User: The target is a DUF1499 domain-containing protein from Photobacterium: MKIIGFITAIGGLISGCADPQATPWQRQIDMPCDNKSHCVSTLEQREKFKLAPFTLTAKGIQRWSDIIAVAQTLPGAKLIEHDDTYFHIEVTSAVFGFVDDFEVKQHAQQLHVRSISRSGYSDFGVNRKRAHQFRTQLVEQQLIHDTSTTSD

The starting nanobody, numbered sequentially, is: QVQLVESGGGLVQAGGSLRLSCAASGFTVRSNSMRWYRQAPGKEREWVAAIMRGGGFTYYADSVKGRFTISRDNAKNTVYLQMNSLKPEDTAVYYCNVLKDIGDRWVSDYWGQGTQVTVSA

Predicted structure:
């Protein structure tokens, strides 16, 4: 019951027949952003890509399902995979079908967040805006501490 | 043991209203975030609305915002979707859903069997 979707079923059995674009998703949450202006991450140190920390409240530590549920309300979001510390949301635009990947991992009292576009050199700030919307909703639900006076 | 039973679907003319119900058993709607999804013929299932546990914050897909209202009745252990100003594009099977914490941060999805809503021009 940990993993939603097709990825688990394909992992060991179909490697020889797969389309290159059909490879199983590999988690990128701990990877740095590339050099394109279409990525933000809480693990980045470069200001262009950096997100301020998401620090869990006691409630947030206990209610992982609510953190996932909030992410699912983001416009165009589709939950692809989740387990006890990680989830992956694909975010698809309604008009052109552009896909961004939004990944979250809980480590200690922090959420690590990475949001990246699959294509294009620049996202015109969309990934940062999505991360900000996620932060705002988590604060409203008292799942993370409010650090709105410290800008990211 | 978790069960979700949707009801209240039917045929309605454009501009009309329907109220869907989702009766829950095996858990309490008060203590869980509850959602509505829909699936039109030939399309993927899409999220419609959510009501969070506790304070009852609600969220809506842009396509239904201002027309649909999600609510719950804790005494009846039931979630509702009030659908106003219905459009033919709202024609779909509507599903109730809960995402439950099941221990040690594990989470599981539970779905009802759905109720059909048909909006005629």

Model: Every structure and binding outcome here comes from computed models of the complex, not from measurement.

User: What does R35Y/R53M/S108T do? Binder R53 salt-bridges target D66, hydrogen-bonds S65 and lies against R63. Binder R35 grazes the target, and S108 makes no steady contact.

Model: Predicted affinity is far lower. No reliable pose emerges, so contacts cannot explain the drop. The starting design remains the incumbent, the base for further substitutions.

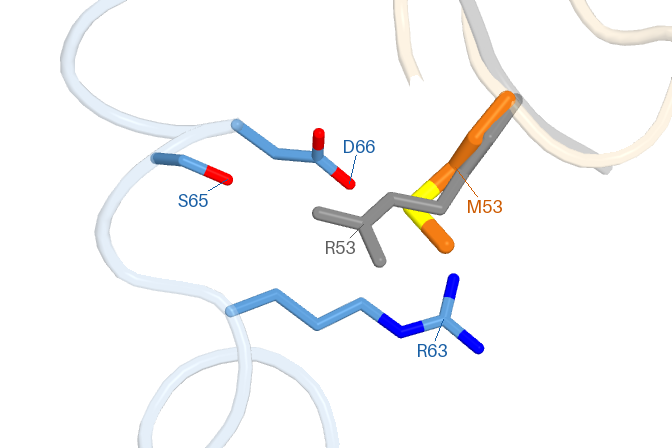
R53M is overlaid on the earlier pose, with the old side chain gray, the new orange, and target R63, S65 and D66 blue. Only one of the repeated predictions is pictured each time, with dashes for its possible hydrogen bonds; the text follows the consensus of the predictions, so the two can differ.

User: And W106S/D109E? Binder W106 rests on target D83 and D84, while binder D109 has no steady partner.

Model: This pair is predicted to boost binding and joins the incumbent. S106 hydrogen-bonds target D84, and E109 brushes target Q72 and L79. A hydroxyl may suit that acidic patch better than a bulky ring, though either substitution could be responsible.

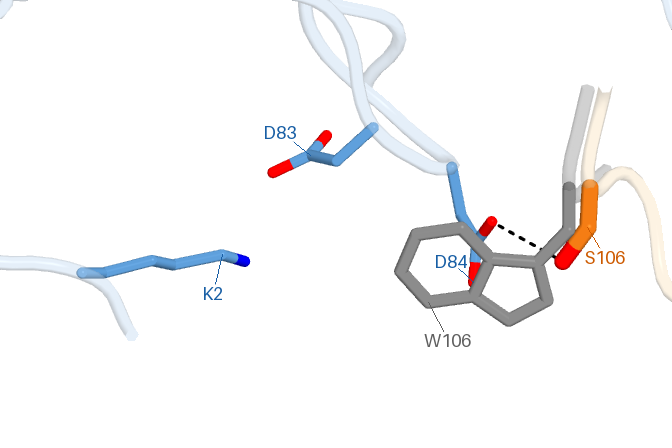
W106S is shown near target D83 and D84.

User: What about L99F/R105V/S106D? Binder L99 touches target S65 and I68, R105 meets target Q106, and S106 bonds to target D84.

Model: The variant is expected to be a much weaker binder, and its placement is uncertain. Crowding at 99 or repulsion from target D84 is conceivable.

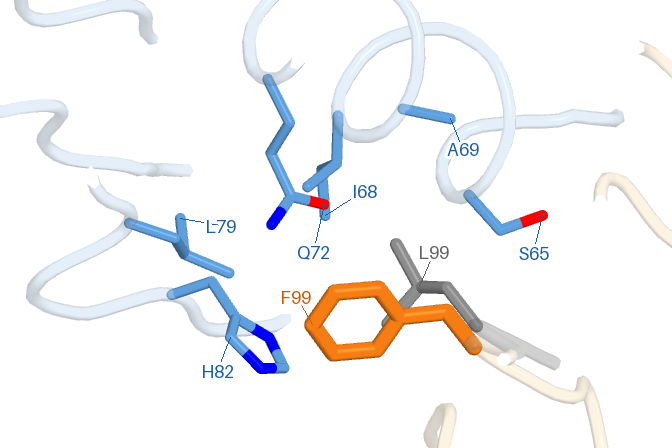
L99F is overlaid on the earlier pose near target S65, I68 and H82.

User: How does M52F/G54D in CDR2 fare? Binder M52 contacts target D66, A69 and Q141; G54 has no lasting contact.

Model: Predicted affinity is far higher, making this the incumbent. F52 keeps those contacts and adds target V70, while D54 salt-bridges target K59 and R63. Binder R53 loses its packing against target D66. Fuller hydrophobic coverage and complementary charge plausibly both help.

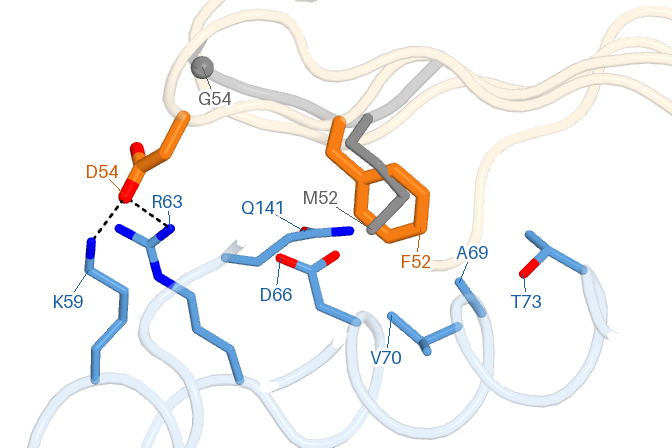
M52F/G54D is shown with target K59, R63, A69 and V70.

User: And R105K/V107L in CDR3? Binder R105 touches target D84 and hydrogen-bonds Q106; V107 rests on target S65.

Model: It is predicted to diminish binding. L107 adds target W64 and a backbone hydrogen bond to D84, but K105 only skims arginine's partners, a loss that may outweigh the gain.

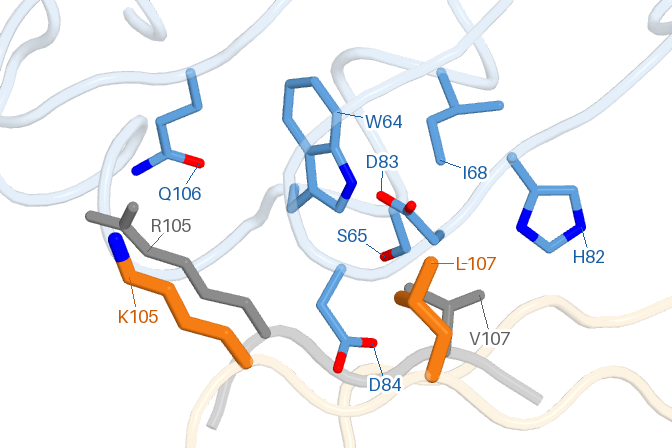
R105K/V107L is shown with target W64, S65, D84 and Q106.

User: What about R105K/S108H? It replaces the same arginine, plus a binder serine without steady contacts.

Model: Predicted affinity is about the same, so the incumbent stays. Here K105 hydrogen-bonds target Q106, and H108 finds no partner. Lysine seems tolerable when that bond survives.

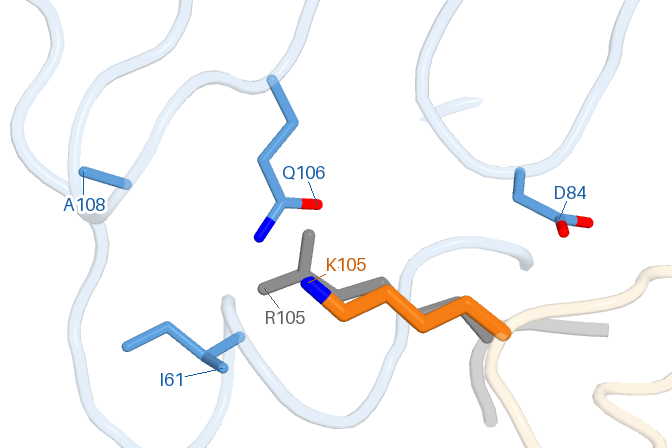
R105K is shown near target D84 and Q106.

User: What does S33T/F52I/L99F do? Binder S33 hydrogen-bonds target D66, F52 covers the target's A69 and V70 patch, and L99 meets target S65 and I68.

Model: It is predicted to diminish binding sharply. Without a dependable pose, the cause stays unresolved.

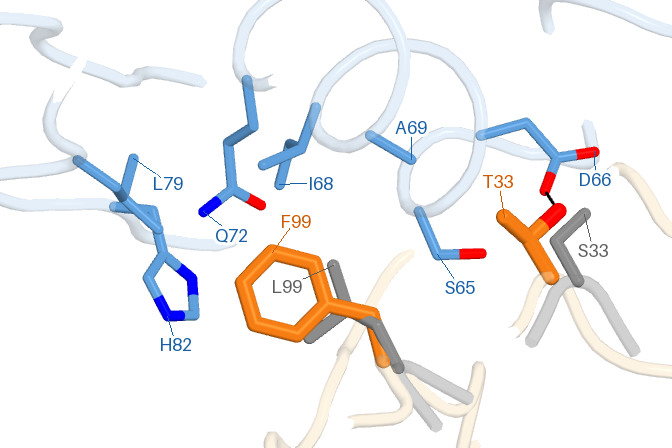
S33T and L99F are shown with target S65, D66 and I68.

User: And S33F/L99N/S106V? Binder S33 and L99 have those same partners, and S106 now just grazes target D84.

Model: Predicted affinity is much lower. F33 lies against target A69 and T73, N99 hydrogen-bonds target Q72, and V106 brushes target H82. Despite gains elsewhere, the hydrogen bonds from binder S33, Y37 and R53 to target D66, Q72 and S65 disappear, suggesting a disrupted polar network.

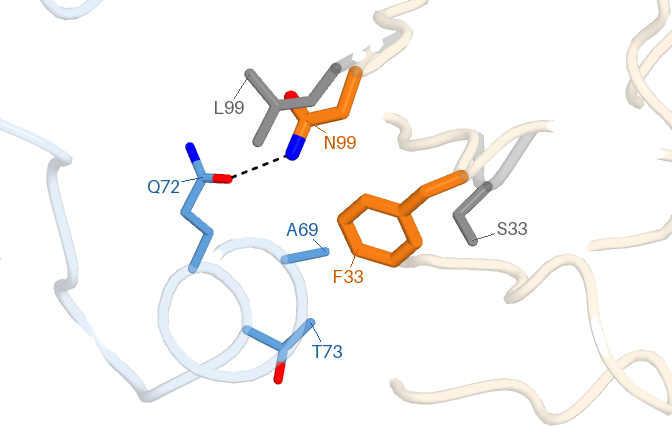
S33F and L99N appear near target A69, Q72 and T73, with the old binder overlaid on the new pose.

User: How about F52L/L99G, which shrinks the binder side chains over target V70 and I68?

Model: A far weaker binder is expected. The pose shifts, L52 retains only target Q141, and G99 makes a backbone hydrogen bond to target S65. The smaller residues probably leave too little hydrophobic contact.

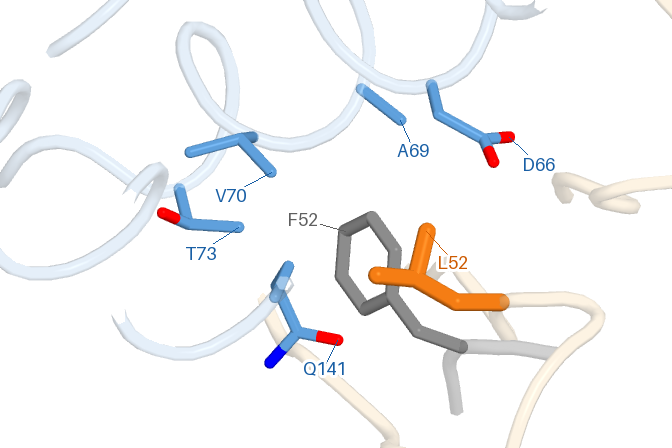
F52L is shown with target A69, V70 and Q141.

User: And D54P/R105F? Binder D54 pairs with target K59 and R63, and R105 with target D84 and Q106.

Model: Predicted affinity is far lower. P54 has no steady contact, while F105 touches target I61, W64, D84 and Q106 without hydrogen bonding. Extra packing apparently cannot replace the lost polar interactions.

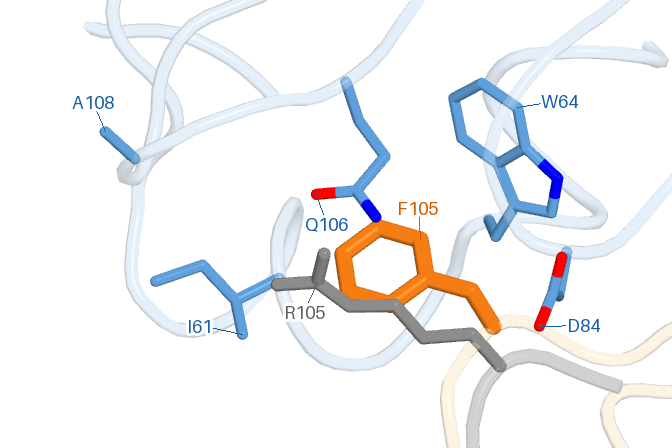
R105F is shown with target I61, W64, D84 and Q106.

User: What about F52Q/R53E? Binder F52 covers target A69 and V70, and R53 salt-bridges target D66.

Model: This is predicted to diminish binding greatly, and no trustworthy pose results. Losing the ring and placing an acid near target D66 are possible causes.

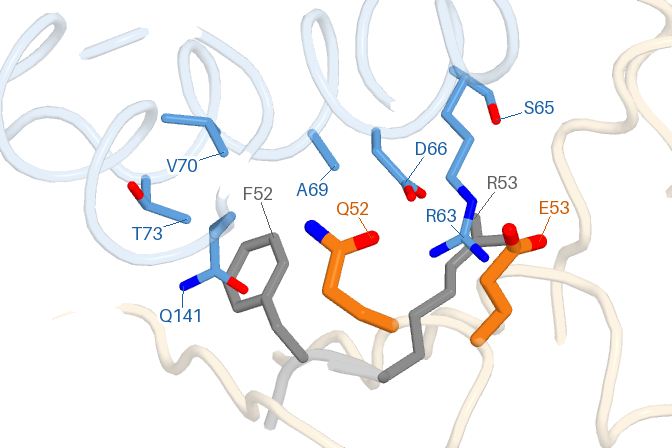
F52Q/R53E is shown with target R63, D66, A69 and V70.

User: And R53P/Y59F? Binder R53 bonds to target S65 and D66; Y59 touches target T73 and Q137 and hydrogen-bonds E140 and Q141.

Model: The variant is expected to bind much more weakly. P53 merely rests on target D66, and F59 keeps the packing without the hydrogen bonds. Polar losses at either site, or proline's rigidity, could account for it.

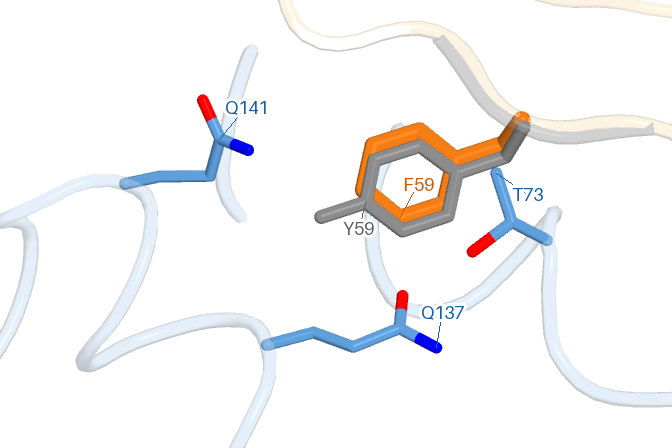
Y59F appears near target T73, Q137 and Q141, with the old binder overlaid on the new pose.

User: How does F52Y/F57Y/D101Y fare? Binder F52 and F57 share target Q141, F57 also meets target E140, and D101 hydrogen-bonds target W64 and S65.

Model: Predicted affinity is much lower. The complex cannot be modelled confidently, so disruption of D101's hydrogen bonds is only a guess at the cause.

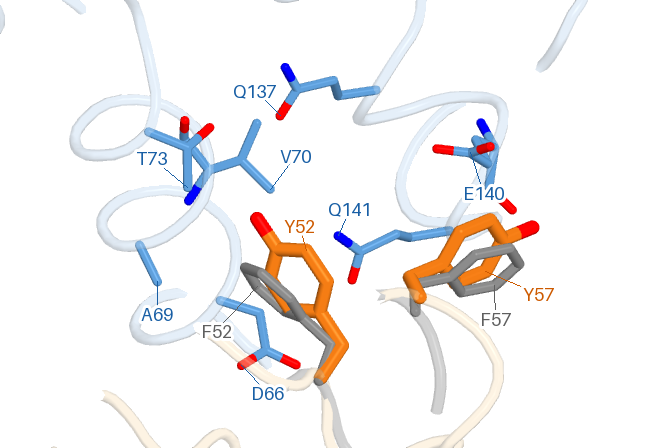
F52Y and F57Y are overlaid on the earlier pose near target V70, E140 and Q141.

User: And R53D/F57E? Binder R53 pairs with target D66 but sits near positively charged R63; F57 lies against target E140 and Q141.

Model: A much weaker binder is expected. D53 salt-bridges target K59 and R63 but faces the like charge of D66, and binder D54 loses its bridge to R63. E57 keeps only target Q141. The adjacent aspartates may compete for one basic patch.

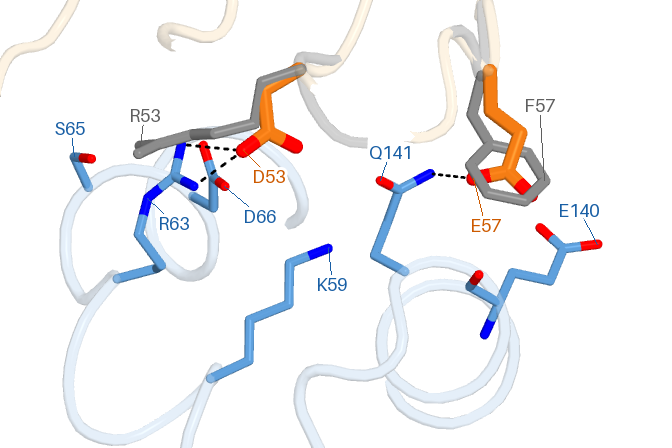
R53D/F57E is shown with target K59, R63, D66 and Q141.

User: What about D104P/S106R/V107L? Binder D104 and S106 graze target D84, and V107 touches target S65.

Model: Predicted affinity is higher, and this becomes the incumbent. P104 and R106 make only glancing contacts, while L107 adds target W64 and a backbone hydrogen bond to D84. Binder L99 gains target H82 and a backbone bond to S65. The loop may seat better as a whole; V107L lowers predicted affinity when paired with R105K, so leucine cannot take sole credit.

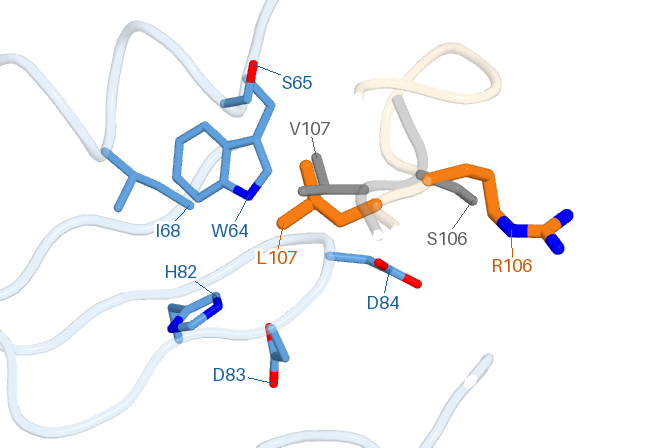
S106R and V107L appear near target W64, S65 and D84, with the old binder overlaid on the new pose.

User: And F52M/P104T/L107V? Binder F52 now spans target D66, A69, V70, T73 and Q141, P104 brushes target I61 and Q62, and L107 sits as just described.

Model: It is predicted to diminish binding. M52 loses target V70 and T73, T104 has no steady partner, and V107 lacks the bond to target D84. The shrunken interface is a likely reason.

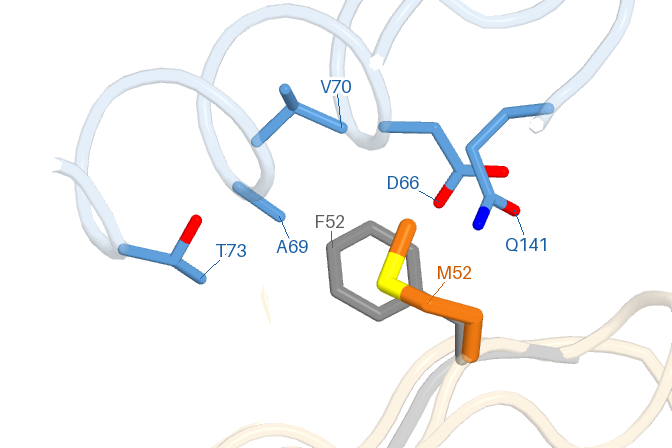
F52M is shown with target A69, V70 and T73.

User: What does S33T/R53Q do? Both binder residues bond to target D66, and R53 also to target S65.

Model: Predicted affinity is essentially unchanged, and the incumbent stays. T33 and Q53 both hydrogen-bond target D66, and Q53 still lies against target R63. Relief from charge repulsion may offset the lost salt bridge.

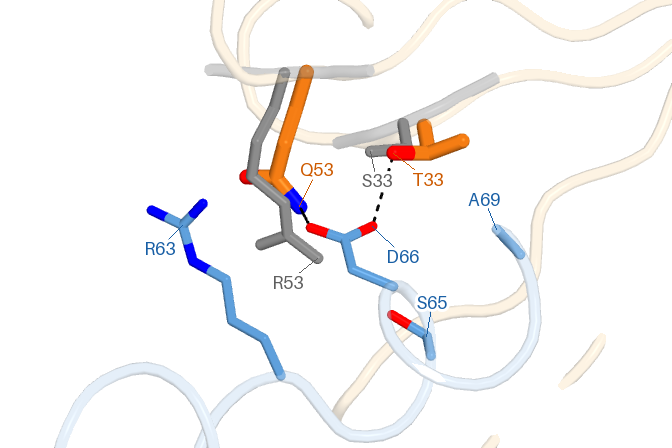
S33T/R53Q is shown with target R63, S65 and D66.

User: And R53H/F57H/R105Y? Binder R53 bridges to target D66, F57 meets target Q141, and R105 touches target T85 and Q106 and hydrogen-bonds the A108 backbone.

Model: The variant is expected to be a far weaker binder. H53 hydrogen-bonds target R63 and D66, but H57 loses steady contact, Y105 packs without the backbone bond, and binder D54 loses its bridge to R63. These losses probably add up.

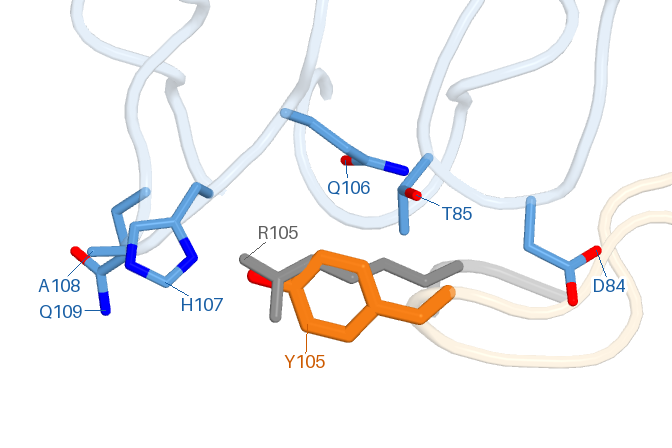
R105Y is shown with target T85, Q106 and A108.

User: Which design comes out best, and what does this target want?

Model: The best carries M52F/G54D/D104P/S106R/V107L/D109E, with position 106 having begun as tryptophan. Its modelled interface is confident, and its predicted affinity is far higher than at the start: QVQLVESGGGLVQAGGSLRLSCAASGFTVRSNSMRWYRQAPGKEREWVAAIFRDGGFTYYADSVKGRFTISRDNAKNTVYLQMNSLKPEDTAVYYCNVLKDIGPRRLSEYWGQGTQVTVSA

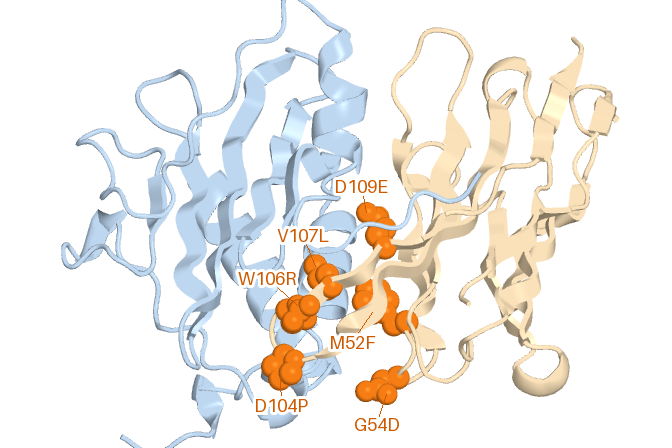
The final complex shows the target pale blue, the binder pale orange, and side chains differing from the start as orange spheres.

Substitutions come in groups here, so individual preferences are inferences. In the binder's CDR2, the predictions favor phenylalanine at 52 over target A69, V70 and T73, and an acid at 54 facing target K59 and R63. They favor hydrogen-bond donors for target D66: serine or threonine at binder 33, arginine or glutamine at 53. Binder F57 and Y59 supply aromatic contact with target Q141 and T73.

In CDR3, they favor leucines at 99 and 107 against target W64, S65 and I68, aspartate at 101 bonding to the target backbone, and a long, basic donor at 105 near target Q106.

They disfavor variants that put an acid at binder 53, proline at 53 or 54, or a ring at 33, 99, 101 or 105, as well as those that give up hydrophobic contact at 52 or 99.